Interviewer: What surface does this antibody cover?

Designer: A mostly helical patch on a TfoX C-terminal domain-containing protein from Pseudomonadota, where acidic side chains lie among leucines. The structures and binding effects we discuss are all inferred by computation, not observed.

Interviewer: The target sequence is: MHMLASAGIESEAQLRELGAVAAYAAVQRAGFKPSLNLLWAIEGALSNRHWQDVAHDDRLDLLLALDHFLGHTN

The starting antibody Fv, numbered sequentially along each chain, is: VH: EVQLVQSGAEVKKPGSSVKVSCKASGGSINRYAISWVRQAPGQGLEWMGVINRRFGLLNYAQKFQGRVTITADESTSTAYMELSSLRSEDTAVYYCARRRNNDLNIRYWGQGTLVTVSS VL: NFMLTQPHSVSESPGKTVTISCTRSSGSIGSNDVQWYQQRPGSAPTTVIYENNKRPSGVPDRFSGSIDSSSNSASLTISGLKTEDEADYYCQSTGISLSQGVFGGGTKLTVL

Folding the sequences together gives this model.
């Protein structure tokens, strides 16, 4: 919430355009140390699911996608 | 229940490309990770890459970087693997495989597609 | 990246127990879940173990999986060997720090 705004993500439209992985990475780049609960919460908001369901069903692929994103972003 | 049905066997000349399809029955292919794995005659399983379009995951084994392209088409529930600059060493059975997004347990394997590269 | 090393072949008599090892070259074997696949000749692989030690529905309980941190390895154990267990067996893992799936080289099990 505060972390997203500080990373320059101030609307749902911006968040949807970025997706959960890019948005989470932007928070890290802004100097925060977000927990993975933020990643689950962002994806939950985008896909209309509770963050706990995201953490249960999508954990591996979100983490792999994040790792891939961080390795390919300059 | 999901079935993965792959395209038929192909015979290719060295230097050409092959594009193998993998159609998922009963669901969207974009919501799940689709991996591609090959097996040369008498040899083991070799991971080639994975796509999960929902989360923007697209990753290739280093060995195939620059030669492999993995895509997915939601409208036809079909994933594709294209391998270019074929060599005789690329002769193999190519499998698509689907897993859940939360573990490495491959739940469904395609039947395999034999690609033979011969001069 | 890391490698998963399996013995090329193992053999054992019907009714006995065999263990197939899968040794990780770098990083801890326990960092990532290990899967085991069975492949009979001419067939696609099928899963016999996932999440280190869990069996899919339909896989007999004589198949078991384990992790040993001291040898940095995973093991597939098949007790009460039957002739239909004769197949190739592959371990697989991936990790958060690795963006690739990794397969072991495979082990041919012969039931004599």
């Amino acid at each position: 919430m505060h972390m997203l705004a500080s990373a320059g993500i101030e609307s749902e439209a911006q968040l949807r355009e970025l997706g959960a992985v890019a948005a989470y990475a932007a928070v890290q780049r802004a100097g925060f140390k977000p927990s993975l609960n933020l990643l689950w919460a962002i994806e939950g908001a985008l896909s209309n699911r509770h963050w706990q369901d995201v953490a249960h069903d999508d954990r591996l692929d979100l983490l792999l996608a994040l790792d891939h994103f961080l390795g390919h972003t300059n | 229940e999901v079935q993965l049905v792959q395209s038929g066997a192909e015979v290719k000349k060295p230097g050409s490309s092959v594009k193998v399809s993998c159609k998922a029955s009963g669901g969207s292919i974009n919501r799940y990770a689709i991996s591609w794995v090959r097996q040369a005659p008498g040899q083991g399983l070799e991971w080639m890459g994975v796509i999960n379009r929902r989360f923007g995951l697209l990753n290739y084994a280093q060995k195939f970087q620059g030669r492999v392209t993995i895509t997915a088409d939601e409208s036809t529930s079909t994933a594709y693997m294209e391998l270019s600059s074929l060599r005789s060493e690329d002769t193999a059975v190519y499998y698509c495989a689907r897993r859940r997004n939360n573990d490495l347990n491959i739940r469904y394997w395609g039947q395999g597609t034999l690609v033979t590269v011969s001069s | 990246n890391f490698m998963l090393t399996q013995p090329h072949s193992v053999s054992e008599s019907p009714g006995k127990t065999v263990t197939i090892s899968c040794t990780r070259s770098s990083g801890s074997i326990g960092s990532n879940d290990v899967q085991w696949y069975q492949q009979r000749p001419g067939s696609a692989p099928t899963t016999v173990i996932y999440e280190n030690n869990k069996r899919p529905s339909g896989v007999p309980d004589r198949f078991s999986g384990s992790i040993d941190s001291s040898s940095n390895s995973a093991s597939l154990t098949i007790s009460g060997l039957k002739t239909e267990d004769e197949a190739d067996y592959y371990c697989q893992s991936t990790g958060i720090s690795l963006s690739q799936g990794v397969f072991g080289g495979g082990t041919k099990l012969t039931v004599l």

Take heavy F55D. The phenylalanine, in CDR-H2, rests against target E43, D58, D61 and L62. What happens?

Designer: Computed binding goes down sharply. The candidate has no reliable docked position, so its contacts are unknown. Plausibly it suffers both from losing the ring and from bringing a negative charge among acidic residues.

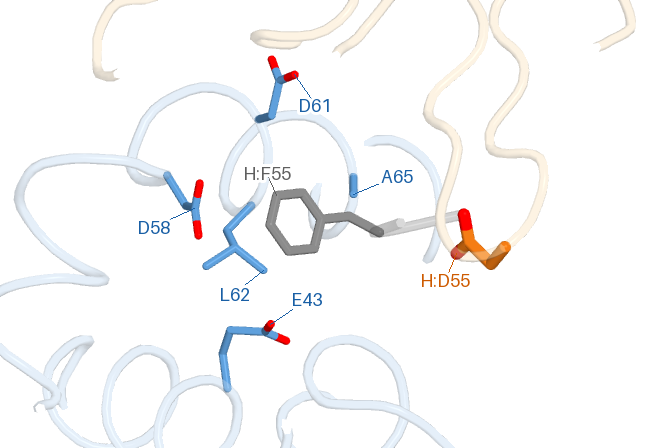
Heavy F55D laid onto the parent's pose, with the old side chain gray, the new one orange, and target E43, D58, D61, L62 and A65 blue. Each close-up shows one of several predicted models, with close polar atoms joined by dashes; the text counts only contacts that most of the models share.

Interviewer: And heavy F55M, which gives that spot a flexible hydrophobic side chain?

Designer: It is expected to hurt, though less than aspartate. The binding mode is again uncertain, but hydrophobicity alone seems not to replace a broad, flat ring.

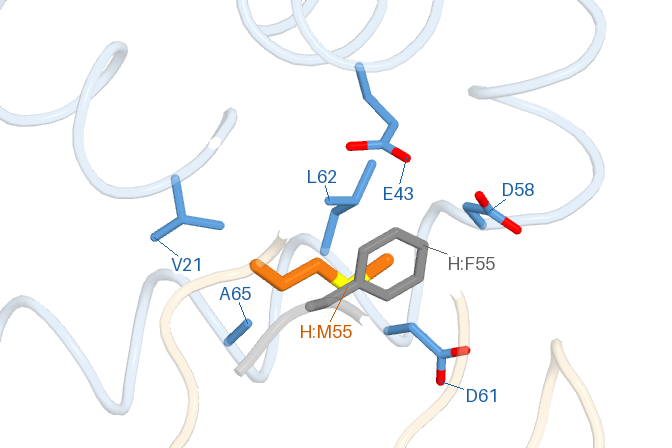
Heavy F55M with target V21, E43, D58, D61, L62 and A65.

Interviewer: In CDR-H3, heavy R99 forms a salt bridge with target D61. What about R99M?

Designer: That is predicted to diminish binding, so the starting design remains the parent. No dependable pose emerges. Methionine is long but uncharged, which makes the missing salt bridge a likely cause.

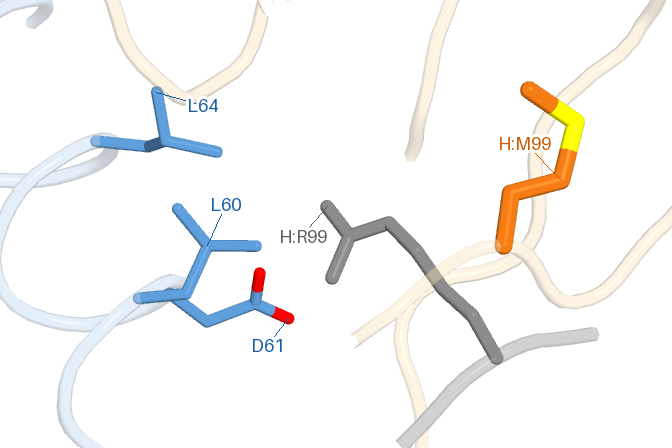
Heavy R99M laid onto the parent's pose, with target L60, D61 and L64.

Interviewer: Heavy D103, in the same loop, only grazes target L60. How does D103E fare?

Designer: It is expected to help, and this candidate becomes the parent. The longer glutamate still only grazes L60, but other contacts shift. Heavy R31 and R54 gain salt bridges to target D58, and R31 hydrogen-bonds to the backbone of target D57. Meanwhile heavy N101 loses its hydrogen bond and packing with D58, and heavy L57 comes off target L64. The benefit may be indirect, through how the loops settle.

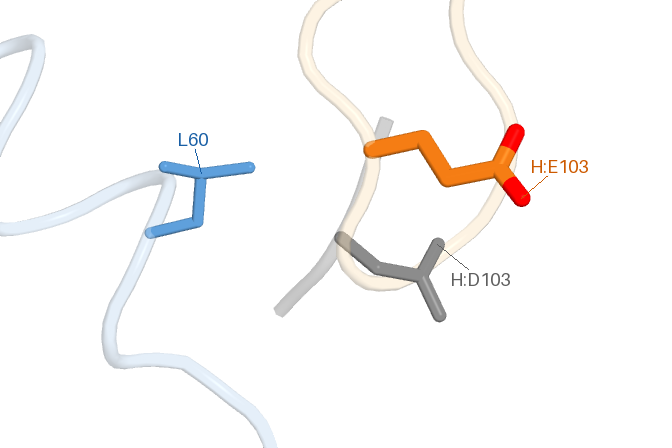
Heavy D103E beside target L60.

Interviewer: In CDR-H1, heavy Y32 makes faint contact with target D61. What does Y32H do?

Designer: Computed binding goes up greatly, and the mutation joins D103E in the parent. Histidine's contact with D61 is just as faint. Heavy R54 no longer sits near the like charge of target R49, but it also loses its bridge to D58, and heavy R31 loses its bond to the target D57 backbone. Less repulsion may contribute, though the contacts don't explain so large a gain.

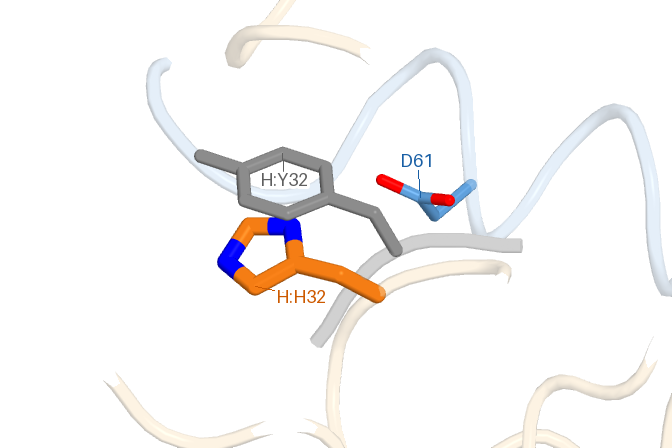
Heavy Y32H beside target D61.

Interviewer: Next door, heavy R31 pairs with target D58 while lying near the positive target R49. What comes of R31M?

Designer: The mutation is predicted to diminish binding. Methionine merely brushes target D58 and D61, and heavy R54 is back near R49. The arginine's salt bridge appears to be worth more than its repulsion costs.

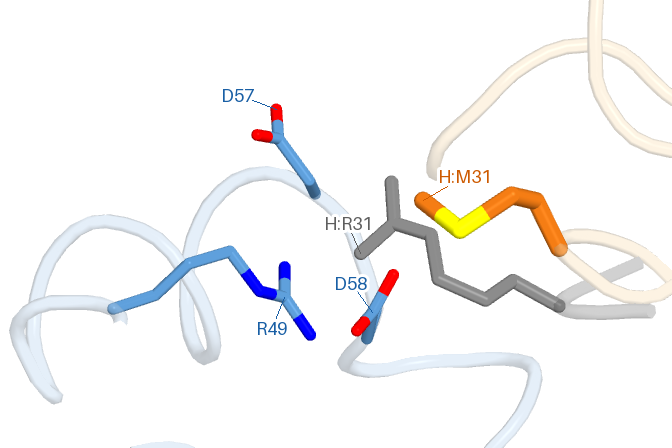
Heavy R31M with target R49, D57 and D58.

Interviewer: Back to heavy F55, lying against target E43, D58, D61 and L62. What about F55V?

Designer: Computed binding drops a long way. Valine still meets D58, D61 and L62, but not E43. Heavy R54 bridges to D58 in place of heavy R31 and presses against target R49, while the heavy A33 backbone loses its hydrogen bond to D61. A small, branched side chain probably cannot fill the ring's space, which unsettles its neighbours.

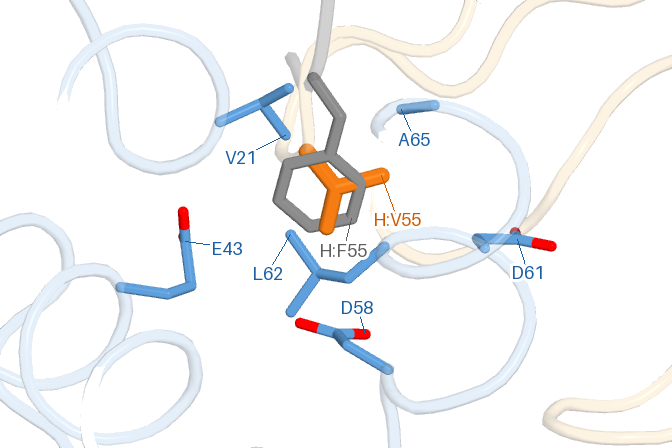
Heavy F55V with target V21, E43, D58, D61, L62 and A65.

Interviewer: In the parent, then, heavy A33 in CDR-H1 bonds to target D61 through its backbone. How does A33D come out?

Designer: It is expected to hurt badly. The new carboxylate sits close to that of D61, and heavy N52 loses its hydrogen bond to D61. Heavy R54 approaches target R49 and pairs with D58, and light S97 gains a hydrogen bond to target D67. Repulsion at D61 likely outweighs those new bonds.

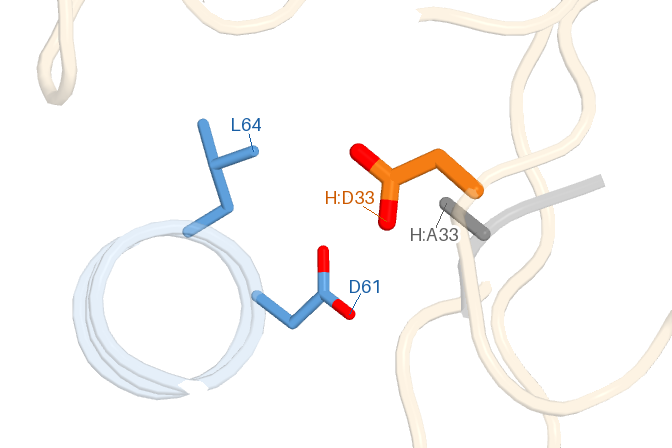
Heavy A33D with target D61 and L64.

Interviewer: And heavy A33S, at that same backbone contact?

Designer: Serine is predicted to boost binding, and it is carried forward with Y32H and D103E. The backbone bond to target D61 stays, and the hydroxyl adds its own. That suggests a small, neutral hydrogen-bond donor suits this spot beside a carboxylate. Light S97 also bonds to target D67, but it does so with A33D too, so that doesn't distinguish the candidates.

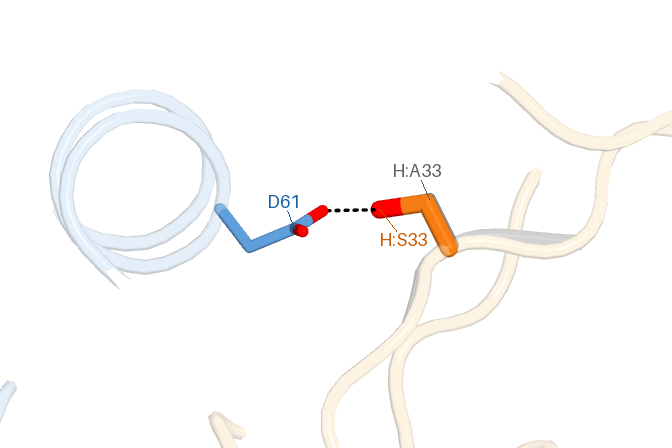
Heavy A33S beside target D61.

Interviewer: Heavy R100 in CDR-H3 has no lasting contact with the target. What happens with R100L?

Designer: Computed binding goes down steeply. Leucine makes no lasting contact either. Yet light I96 comes away from target L63 and L64, and heavy R31 stops leaning on target R49, while the light L98 backbone gains a bond to target D67. The arginine may support the loop's shape or the arrangement of the heavy and light chains.

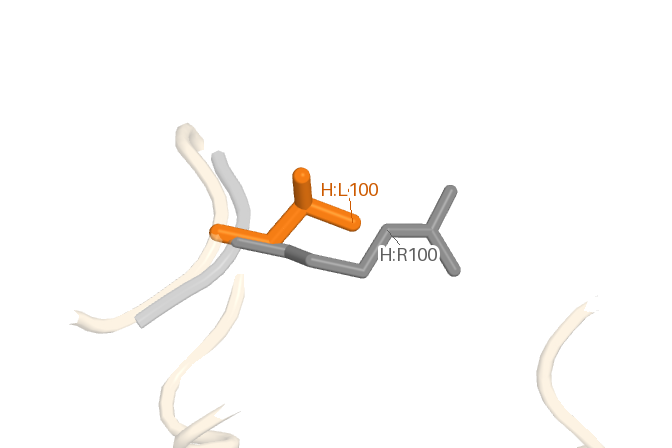
Heavy R100L, with no target residue near enough to draw.

Interviewer: Heavy I106, further along that loop, also stays clear of the target. What about I106L?

Designer: Predicted binding is essentially unchanged, and the parent keeps isoleucine. Leucine stays clear too, and is presumably similar enough in size and character to do the same job.

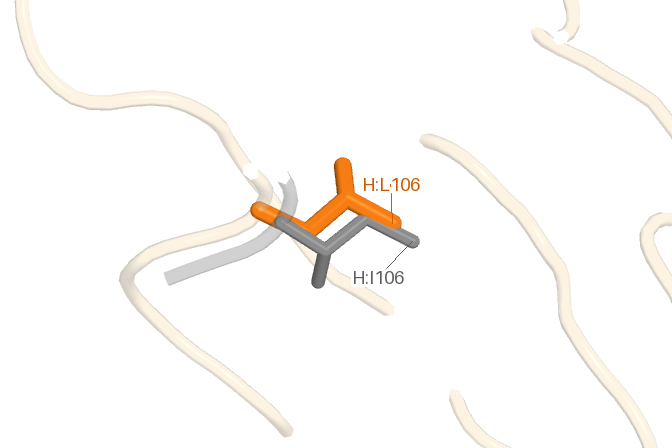
Heavy I106L, with no target residue near enough to draw.

Interviewer: Light S31, in CDR-L1, has no regular partner on the target. What does S31D do?

Designer: It is expected neither to help nor to hurt, and is not kept. The aspartate finds no partner, so its charge is probably too far from the acidic patch to matter.

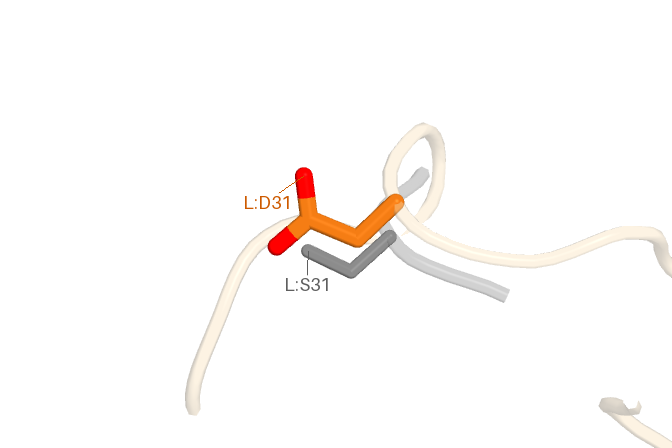
Light S31D, with no target residue near enough to draw.

Interviewer: Light S97, in CDR-L3, has that hydrogen bond to target D67. How about S97K?

Designer: Computed binding holds about level, so serine stays. Lysine does form a salt bridge with D67. The cost of shedding water and restraining a flexible side chain may cancel any advantage over the hydrogen bond.

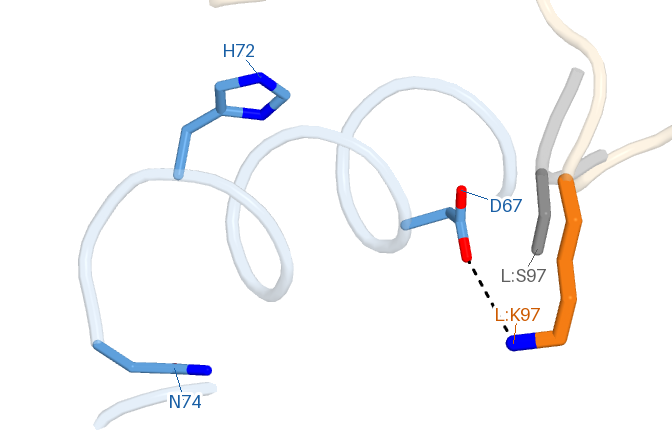
Light S97K with target D67, H72 and N74.

Interviewer: Heavy R99Y puts an aromatic residue where arginine pairs with target D61. What is the prediction?

Designer: It is predicted to diminish binding severely. Tyrosine lies against target L64 and the salt bridge is gone. Light I96 loses its own contact with L64, and heavy R54 moves near target R49. Together with R99M, this suggests the position needs a positive charge opposite D61.

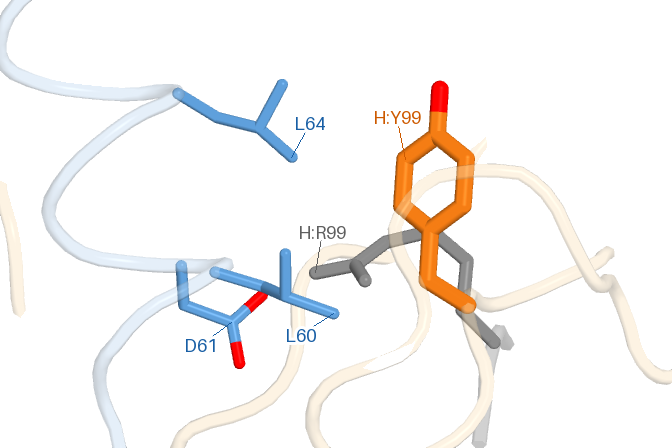
Heavy R99Y with target L60, D61 and L64.

Interviewer: In the current parent, heavy N52 in CDR-H2 just skims target D61. What follows from N52Y?

Designer: A large fall in computed binding. The candidate can't be placed on the target with confidence, so any reason is tentative, but there may be no room for a bulky ring among the residues around D61.

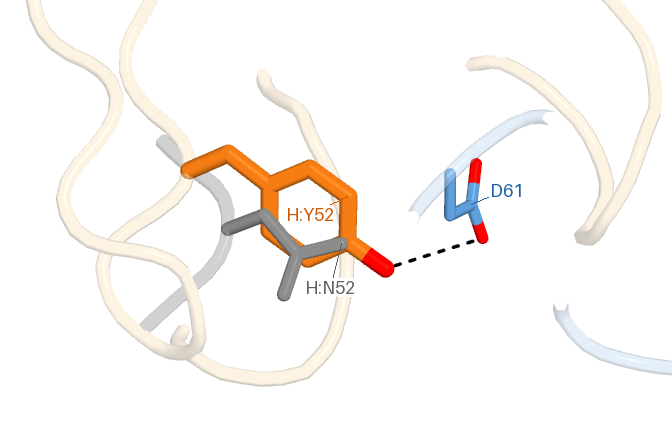
Heavy N52Y beside target D61.

Interviewer: Heavy R31 now leans on target R49 and D58, near the charge of the first and salt-bridged to the second. And R31Y?

Designer: Tyrosine is expected to hurt. It makes only glancing contact with target E43, S47, R49, D58 and D61. As with methionine, a neutral side chain seems unable to make up for the lost pairing with D58.

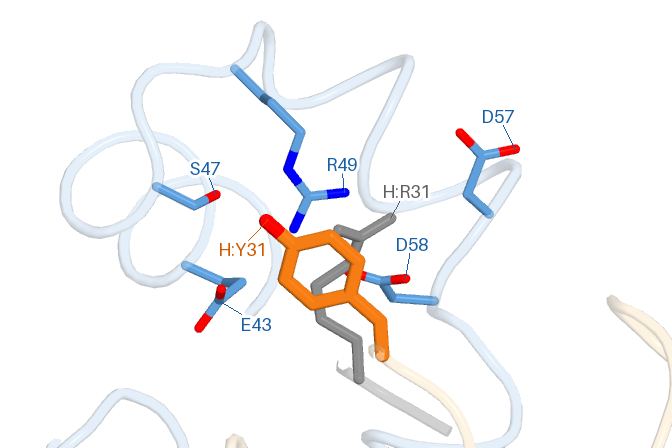
Heavy R31Y with target E43, S47, R49, D57 and D58.

Interviewer: Heavy E103 still grazes target L60. What does reversing its charge with E103R do?

Designer: Computed binding goes far down, and glutamate stays. Arginine also just grazes L60. Heavy N102 gains a bond to the L60 backbone, but packing is lost between heavy L104 and target L64, light I96 and target L63, and heavy R31 and target R49. Since both acidic residues fare better here, negative charge may help organize this arginine-rich loop, with glutamate's reach suiting it best.

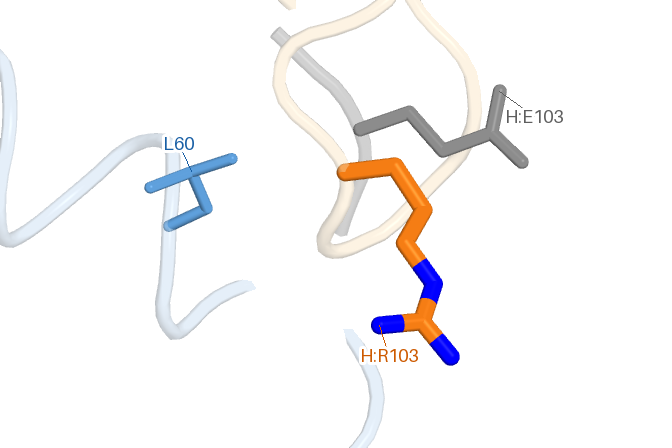
Heavy E103R beside target L60.

Interviewer: Which design comes out best overall?

Designer: The one carrying heavy Y32H/A33S/D103E, with the light chain unchanged. Its predicted binding is far stronger than the starting design's, and its interface is modelled with confidence. Its sequence is: VH: EVQLVQSGAEVKKPGSSVKVSCKASGGSINRHSISWVRQAPGQGLEWMGVINRRFGLLNYAQKFQGRVTITADESTSTAYMELSSLRSEDTAVYYCARRRNNELNIRYWGQGTLVTVSS VL: NFMLTQPHSVSESPGKTVTISCTRSSGSIGSNDVQWYQQRPGSAPTTVIYENNKRPSGVPDRFSGSIDSSSNSASLTISGLKTEDEADYYCQSTGISLSQGVFGGGTKLTVL

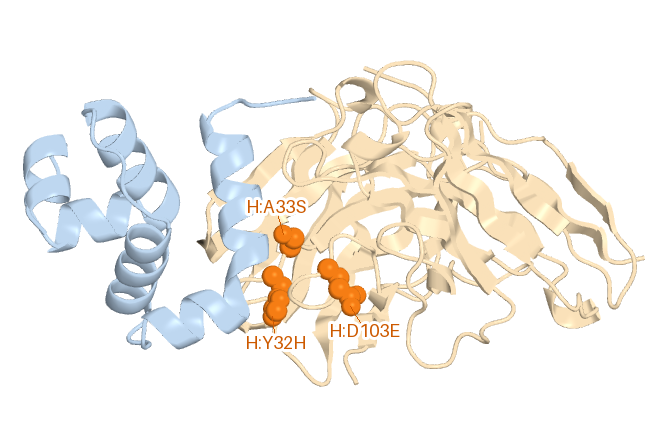
The whole final complex, with the target pale blue, the binder pale orange, and the side chains of heavy Y32H/A33S/D103E as orange spheres.

Interviewer: So what does this target want from a binder?

Designer: The predictions favor positive charges and hydrogen-bond donors placed directly against its acids. Target D61 takes a salt bridge from heavy R99 and hydrogen bonds from the small heavy S33. Target D58 pairs with heavy R31, and target E43 with heavy R54. Among those acids, heavy position 55 favors a phenylalanine that also reaches target L62.

Hydrophobic side chains cover the rest of the helix: heavy L104 on target L60 and L64, light I96 on target L63, L64 and D67, and heavy L57 on target A65 and H68. Their roles, like that of heavy R54, rest on modelled contacts alone. Light position 97 can meet target D67 with either serine or lysine. Residues with little or no contact matter too, with histidine favored at heavy 32, arginine at heavy 100 and glutamate at heavy 103.

The predictions disfavor an acid beside target D61, a bulky ring at heavy 52, smaller or nonaromatic replacements for heavy F55, and neutral residues at heavy 31 or 99. They also argue against adding positive charge simply because the patch is acidic, since it brings no gain at light 97 and a large loss at heavy 103.